The target is 3-hexulose-6-phosphate isomerase from Euryarchaeota.

Target sequence: MNVKSSVRNIISEISSVMEEIDENTVEEVISEILKANKIFIVGAGRSGLVGKAFAMRLMQIGFKVYVVGETITPSMEEGDLLIAISNSGETKSVCLASQIAMTIKGNLIGITSNKNSRLAKKSTKSIIIDAKHRTDPTRFVQKGFHNEVPSFAPLGTLFEVSTFLFFEGLIGSLMERTNRKEEDLKKMHSVLE

Starting nanobody binder: QVQLQESGGGLVAAGGSLRLSCAASGNLNVVLLFGWYRQAPGKERELVASIARLGIIDYADSVKGRFTISRDNAKNTVYLAMASLKPEDTAVYYCAALIIVASSRSSRYPDEKLYWGQGTQVTVSS

The predicted pose of the binder on its target:
């Protein structure tokens, strides 16, 4: 399997995963981000790297954003938002941070592939990125074909790639909604006439 | 129900200062943009200043350097500090806000609505 074919397979799988995300929940997540005083982001391993990339993008727009476990992180307060990222939804450091957020009556958004996980159950709102249905390591053995193995097992982390692209989509919407000017007021006024 | 309440207008001598405020209250999620407009007798309403949720500011050329807009997001309140006032600044000043209203389900941004205050008179005497 060459690089271009692997990329095409990844894009196809991501498209399927994205179609399953509930649009109403996405709008609620956008609203929580827009009204939050401070935004905290937590994840481990590759999920942590995806979280850091998102934090950088949010900071560039102008949000007050902190990555949990970095150098100096201010205390989370009521009215703050934690965005927690865990494929399994069971990662110990992520669940601990999430429990703290709920104890102080902050808001919690969980990003996970498991709707039944501890993270999903604790979250005020959850985005389920159901990447688990896209990989089946046993299918590789059953097929046994050299050039046409349809297994995505080598990707192992389709959750993180899907989450990264989902976050880039959020940035697009947040940029639009936070970059409002007089021109937007004039358009609204004209439409109502 | 969302309401905008202006305060701080009045009569002041030329060269003086005033501070306007406008508080948004009611069933709202977030104010995306505050604006101050003014309308002098016989003239069209014009933008004075605006400030977006994350602090992007715009000023009319006629007030740059004399007026300062700011907002307190925790209080959903916008301020206009007006200094070095001139008789030409005499007008009714209106607060405007583009607001996400709570509890709206949407297929796009229909939950965004424009609100106006009642206006406050600013009179600058010679």
């Amino acid at each position: 399997m060459n690089v271009k074919s692997s990329v095409r397979n990844i894009i196809s799988e991501i498209s399927s995963v994205m179609e399953e995300i509930d649009e109403n929940t996405v709008e609620e997540v956008i609203s929580e981000i827009l009204k939050a005083n401070k935004i905290f982001i937590v994840g481990a391993g590759r999920s942590g790297l995806v979280g850091k990339a998102f934090a950088m993008r949010l900071m560039q727009i102008g949000f007050k954003v902190y990555v949990v476990g970095e150098t100096i992180t201010p205390s989370m307060e009521e009215g703050d938002l934690l965005i927690a990222i865990s494929n399994s939804g069971e990662t110990k450091s992520v669940c601990l941070a999430s429990q703290i957020a709920m104890t102080i009556k902050g808001n919690l958004i969980g990003i996970t592939s498991n709707k039944n996980s501890r993270l999903a159950k604790k979250s005020t709102k959850s985005i389920i990125i159901d990447a688990k249905h896209r990989t089946d390591p046993t299918r590789f053995v059953q097929k046994g074909f050299h050039n046409e193995v349809p297994s995505f097992a080598p990707l192992g982390t389709l959750f993180e790639v899907s989450t990264f692209l989902f976050f880039e989509g959020l940035i697009g919407s947040l940029m639009e909604r936070t970059n409002r000017k007089e021109e937007d007021l004039k358009k609204m006024h004209s439409v109502l006439e | 129900q969302v309401q905008l309440q202006e305060s701080g207008g009045g009569l002041v001598a030329a060269g003086g200062s005033l501070r306007l405020s406008c508080a948004a209250s009611g069933n709202l999620n977030v104010v995306l943009l505050f604006g101050w407009y003014r309308q002098a007798p016989g003239k069209e309403r014009e933008l004075v200043a605006s400030i977006a949720r994350l602090g992007i500011i715009d000023y009319a050329d006629s007030v740059k350097g004399r007026f300062t807009i700011s907002r307190d997001n925790a209080k959903n309140t916008v301020y206009l500090a007006m200094a070095s006032l001139k008789p030409e600044d005499t007008a009714v000043y209106y607060c405007a806000a583009l607001i996400i209203v709570a509890s709206s389900r949407s297929s796009r941004y229909p939950d965004e609505k424009l609100y106006w205050g009642q206006g406050t008179q600013v009179t600058v005497s010679s």

Every structure and every effect on binding described here comes from computed models of the complex, not from measurement.

## Step 1: CDR1 and CDR2

What happens when the binder takes the mutations L33I, I56G and I57T together? Predicted binding is about the same, so the starting design stays. In CDR1, I33 keeps leucine's contacts with target R180 and L185 and adds K181, as suits a similar hydrophobic side chain. In CDR2, G56 gives up only a faint contact, and position 57 has no steady partner either way. Elsewhere, gains at binder L32 may offset losses at binder R53 and Y109.

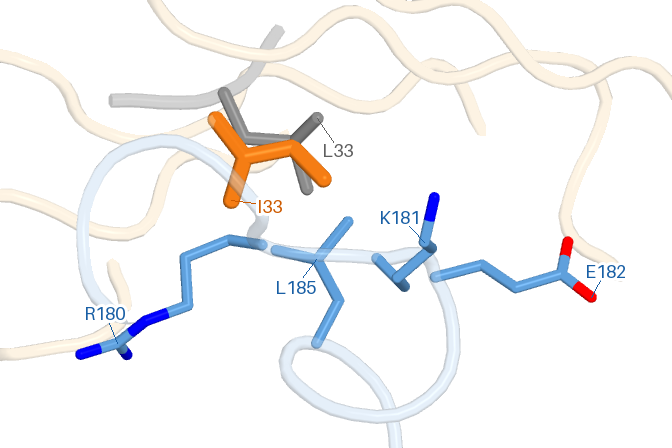
Binder L33I beside target R180, K181 and L185, with the old side chain gray, the new one orange and target residues blue. Throughout, dashed lines are the polar contacts of just the one model drawn; some don't hold up in repeat predictions, and the text doesn't count them.

## Step 2: A serine in CDR3

Does removing a hydroxyl from the binder with S106A matter? The prediction hardly moves, and the mutation is not kept. Neither serine nor alanine makes steady contact with the target here, so the hydroxyl probably has little to offer the interface.

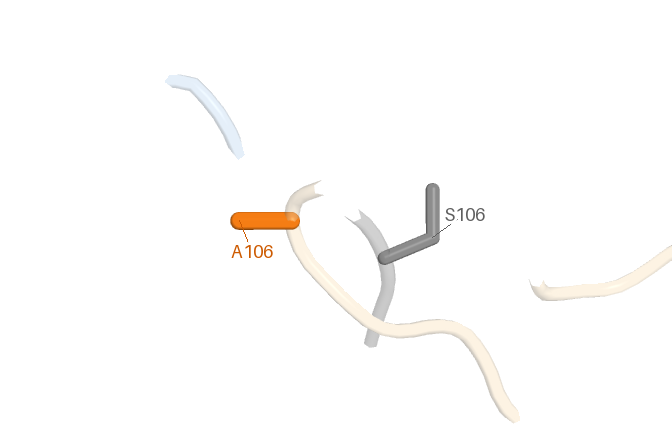
Binder S106A, with the old binder laid onto the new pose and no target residue near enough to draw.

## Step 3: Along CDR3

How does the binder fare with I99V, A102G, Y109R and L114A? It is predicted to bind better and becomes the best design so far.

Binder Y109 lay against target E176 and R177. Arginine keeps the R177 contact and forms a salt bridge with E176, although its positive charge sits near target R177 and R180. Binder A114 still touches target M188, while positions 99 and 102 have no steady partners. Binder L32 and A96 gain contacts with target R180 and L185 respectively, but binder D111 and E112 lose their salt bridges to target R177. The new charge pair may help, though no single mutation can take the credit.

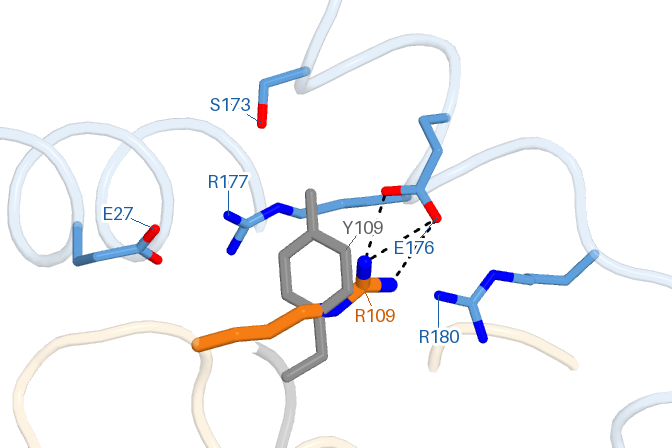
Binder Y109R with target E176, R177 and R180.

## Step 4: A mutation in each loop

Are L33V, L54F and R108K as mild as they look? The variant is predicted to bind far worse and is dropped. No reliable pose emerges, leaving only the old contacts as clues. Binder L33 rested on target R180, K181 and L185, binder L54 on target G62, F63 and T178, and binder R108 only grazed target E27. Valine may reach too little, or phenylalanine may crowd its site, but these effects cannot be separated.

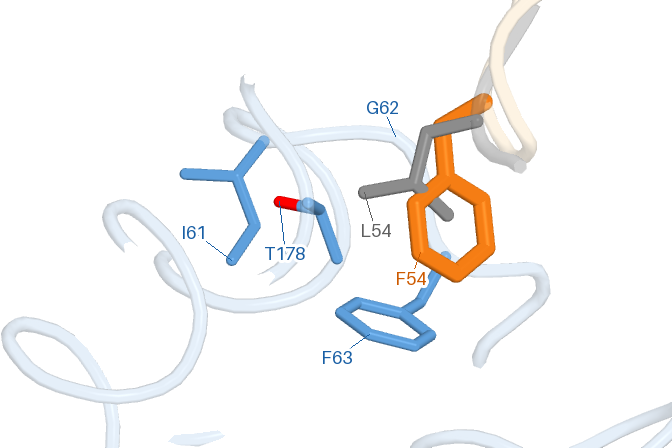
Binder L54F, laid onto the earlier design's pose, near target I61, G62, F63 and T178.

## Step 5: Positions 30, 54, 108 and 109

What if L54F and R108K come with V30I and R109L instead? Predicted binding is again far worse, and the step 3 design stands. The binder cannot be placed with confidence. Its V30 had touched target L34 and K35, and leucine at 109 cannot make arginine's salt bridge to target E176. Suspicion falls on the repeated L54F, yet R108K also appears both times.

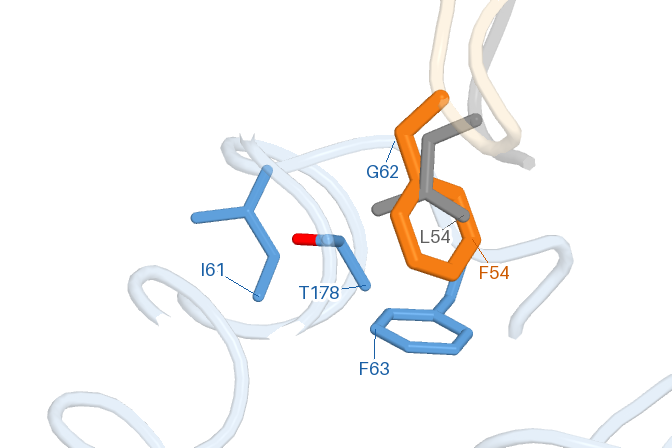
Binder L54F in this variant, overlaid on the earlier pose beside target I61, G62, F63 and T178.

## Step 6: Valines and leucines

Where does the combination of L33V, A52L, I100V and R108L lead? It gives far worse modelled binding, with no trustworthy pose, and is set aside. Binder A52 sat just within reach of target T178 and R180, where leucine may lack room. Binder I100 and R108 only brushed target L34 and E27 respectively. Shortening L33 could also loosen its packing on target R180, K181 and L185, so the cause remains open.

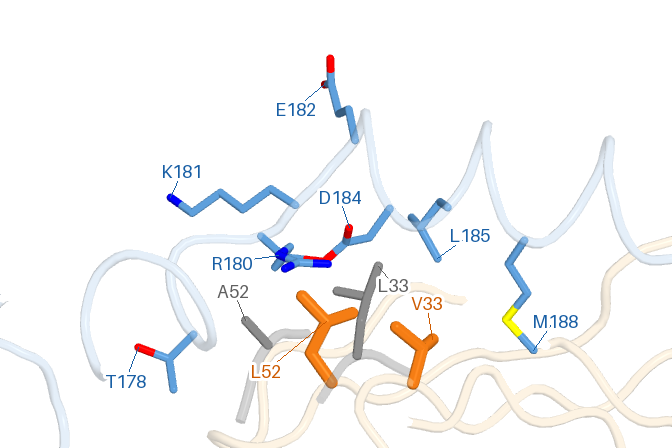
Binder L33V and A52L among target T178, R180, K181 and L185.

## Step 7: An arginine in CDR2

What does the binder's R53L do on its own? This design is predicted to bind better and is now the best design so far.

Arginine made hydrogen bonds to the backbone of target L34 and A36. Leucine instead packs against L34, and a hydrogen bond appears between binder N29 and target S31. A likely reading is that this spot suits a compact hydrophobic side chain. Hydrogen bonds at an interface replace bonds to water, so giving them up need not be costly.

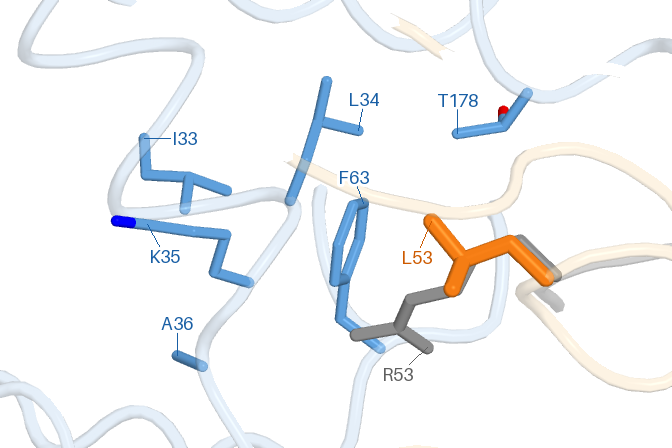
Binder R53L with target L34, K35, A36 and F63.

## Step 8: A glutamate in CDR3

Can the binder spare a side chain through E112G? The result is predicted to bind far worse, so glutamate stays. E112 formed a salt bridge with target R180, whereas glycine makes a backbone hydrogen bond to target K187 in a shifted pose. Binder L33 moves from target R180 and K181 toward D184 and M188, and binder L47 leaves target E182. The salt bridge appears to hold the binder in register, though glycine's flexibility may also play a part.

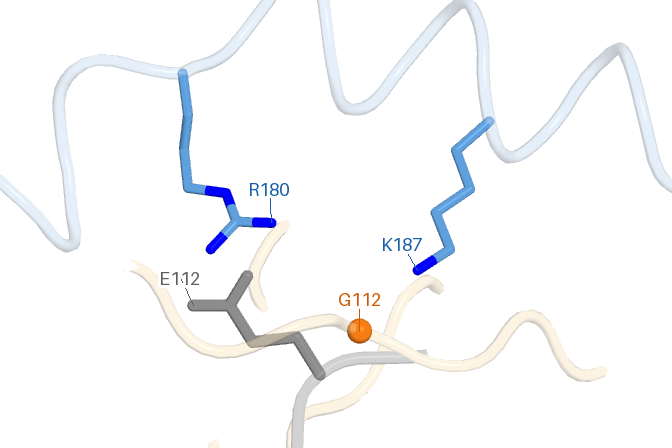
Binder E112G with target R180 and K187.

## Step 9: Position 52

Would adding a hydroxyl to CDR2 with A52S make a difference? Expected binding is essentially unchanged, and alanine is retained. Both residues only skim target T178 and R180. Serine gains no hydrogen bond to the target, and it is presumably small enough to leave its neighbors undisturbed.

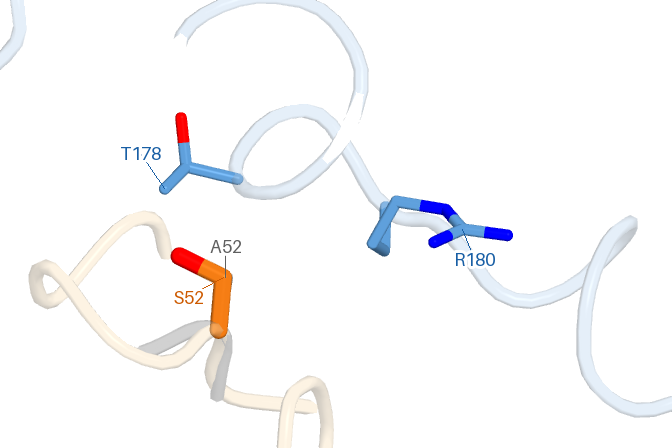
Binder A52S next to target T178 and R180.

## Step 10: Position 96

And what of another polar replacement for alanine, A96N at the base of CDR3? This one is predicted to bind worse and is not kept. Both side chains lie against target L185, so the contacts alone do not explain the drop. Plausibly, a larger polar amide pays to shed water beside a leucine side chain that cannot hydrogen bond with it.

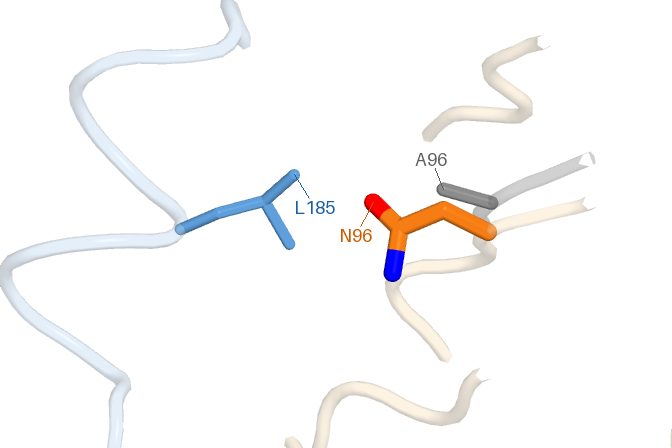
Binder A96N beside target L185.

## Step 11: Tyrosine at 54

How does CDR2 respond to L54Y alone? Far worse binding is predicted, and leucine stays. Binder L54 nestled against target I61, G62, F63 and T178, while the tyrosine variant finds no dependable pose. Here the effect belongs to one position. Together with the two variants carrying L54F, it suggests that this site fits a branched aliphatic side chain and accommodates an aromatic ring poorly.

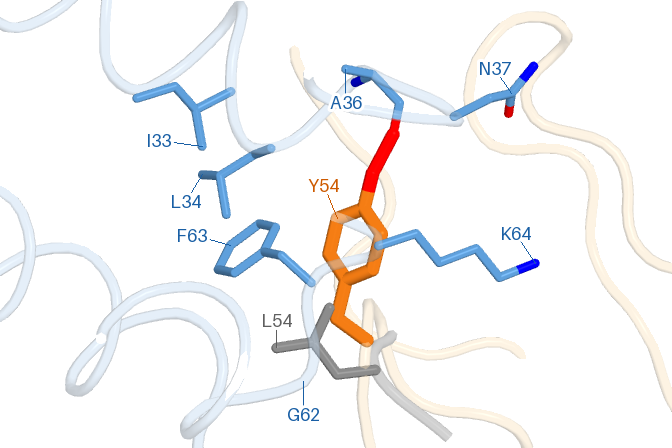
Binder L54Y with target L34, G62, F63 and K64.

## Step 12: A serine and two glutamates

Suppose the binder becomes more negative, with A52S, I100E and K113E: what follows? It is predicted to bind about as well as before, so the step 7 design remains.

Binder I100 only grazed target L34, whereas E100 forms a salt bridge with target R177 but also approaches the negative E27. Attraction and repulsion may roughly cancel. Positions 52 and 113 stay marginal, and new packing by binder R109 and P110 brings no clear benefit.

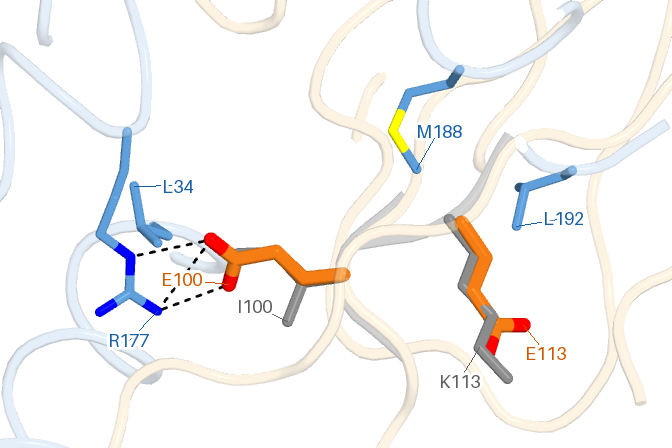
Binder I100E and K113E with target L34, R177, M188 and L192.

## Step 13: Two glycines and a ring

What comes of redistributing bulk through L53G, A97F and A114G? Computed binding is far worse, with no convincing placement of the binder, and all three are discarded. The glycines remove side chains that touched target L34 and M188. Phenylalanine adds a large ring where binder A97 scarcely reached target L185. Lost packing, crowding or looser loops could each contribute.

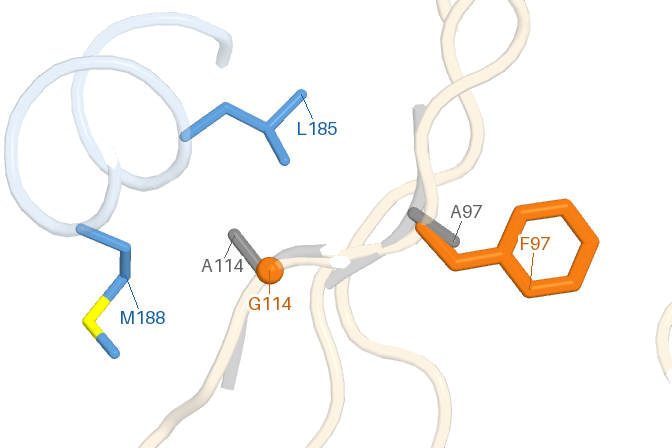
Binder A114G and A97F, laid onto the earlier design's pose, near target L185 and M188.

## Step 14: Tyrosine at 53

Can a ring stand in for leucine in L53Y? The variant is predicted to bind far worse, so L53 is kept. Tyrosine retains the packing on target L34, hydrogen bonds to its backbone and reaches target T178. Elsewhere, binder R109 leaves target R177, while binder L32 and P110 gain contacts. These changes do not readily explain so large a loss, a reminder that added contacts need not improve a design.

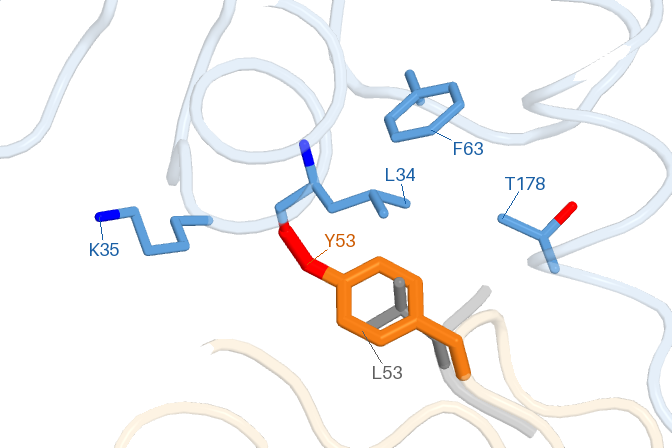
Binder L53Y with target L34, K35, F63 and T178.

## Step 15: Exchanging polarity

How do L54N, L98N, S104T and R105L work out together? They leave the binder predicted to bind far worse, without a reliable pose, and none is carried forward. Binder L54 covered the patch around target F63, and binder L98 lay against target R180 and M188. Asparagine is close to leucine in size but polar, so lost hydrophobic packing is a reasonable guess. Binder S104 touched target E27 and binder R105 brushed target N24, so those mutations may matter too.

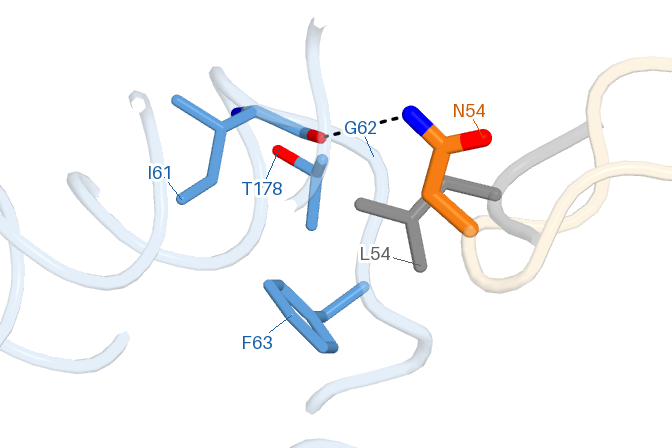
Binder L54N beside target I61, G62, F63 and T178.

## Step 16: Histidine at 109

What does the shorter, mostly neutral side chain of R109H bring? Predicted binding gets worse, and arginine stays. Histidine escapes the nearby positive charges of target R177 and R180, but it loses the salt bridge to target E176 and keeps no steady contact. Binder P110 picks up packing on R177. Arginine's reach and charge pairing appear to outweigh its repulsions.

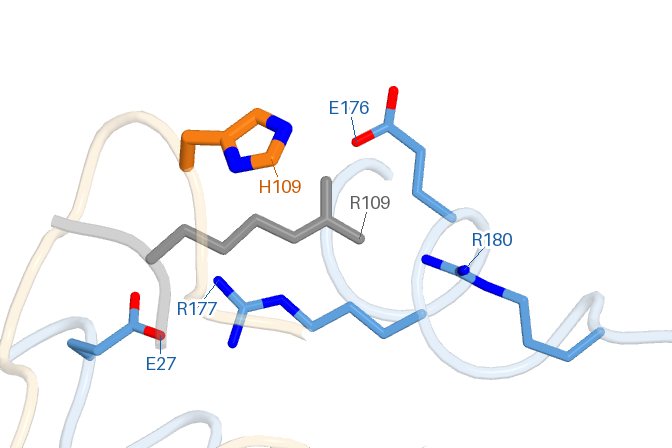
Binder R109H with target E27, E176, R177 and R180.

## Step 17: A threonine and two glutamates

What if I100E and K113E are joined by I57T? This combination is predicted to bind better and is carried forward.

Binder E100 again trades a faint contact with target L34 for a salt bridge with R177, close to E27. Binder E113 still only skims target M188, and position 57 has no steady partner. Binder P110 meets target E27, as in step 12, but now framework R45 also forms a salt bridge with target E193. That bridge may help, though the contacts do not show why having I57T instead of A52S changes the outcome.

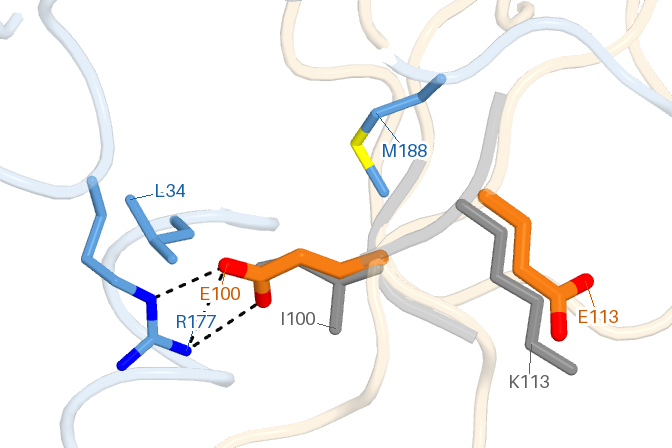
Binder I100E and K113E with target L34, R177 and M188.

## What this target wants

The step 17 design is the best overall and is predicted to bind far better than the start, with moderate confidence in its modelled interface. It carries R53L, I57T, I99V, I100E, A102G, Y109R, K113E and L114A.

Final sequence: QVQLQESGGGLVAAGGSLRLSCAASGNLNVVLLFGWYRQAPGKERELVASIALLGITDYADSVKGRFTISRDNAKNTVYLAMASLKPEDTAVYYCAALVEVGSSRSSRRPDEEAYWGQGTQVTVSS

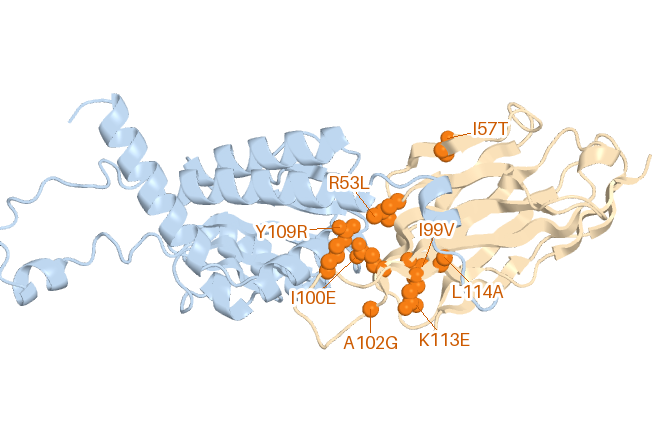
The whole final complex, with the target pale blue, the binder pale orange and side chains that differ from the start as orange spheres.

The predictions favor leucines at binder positions 53 and 54, against target L34 and the patch of G62, F63 and T178, and a small nonpolar residue at binder 96, against target L185. Binder L33, Y37, L47, L98 and A114 cover the target stretch from R180 to M188, although none was tested alone.

They also favor long charged side chains, with binder E112 paired to target R180 and binder R109 to target E176. Binder E100 can pair with target R177, but its value is uncertain. Small changes at binder 52 and 106 are tolerated. The changes to avoid are aromatic rings at 53 or 54, asparagine at 96, and loss of the salt bridges at 109 and 112.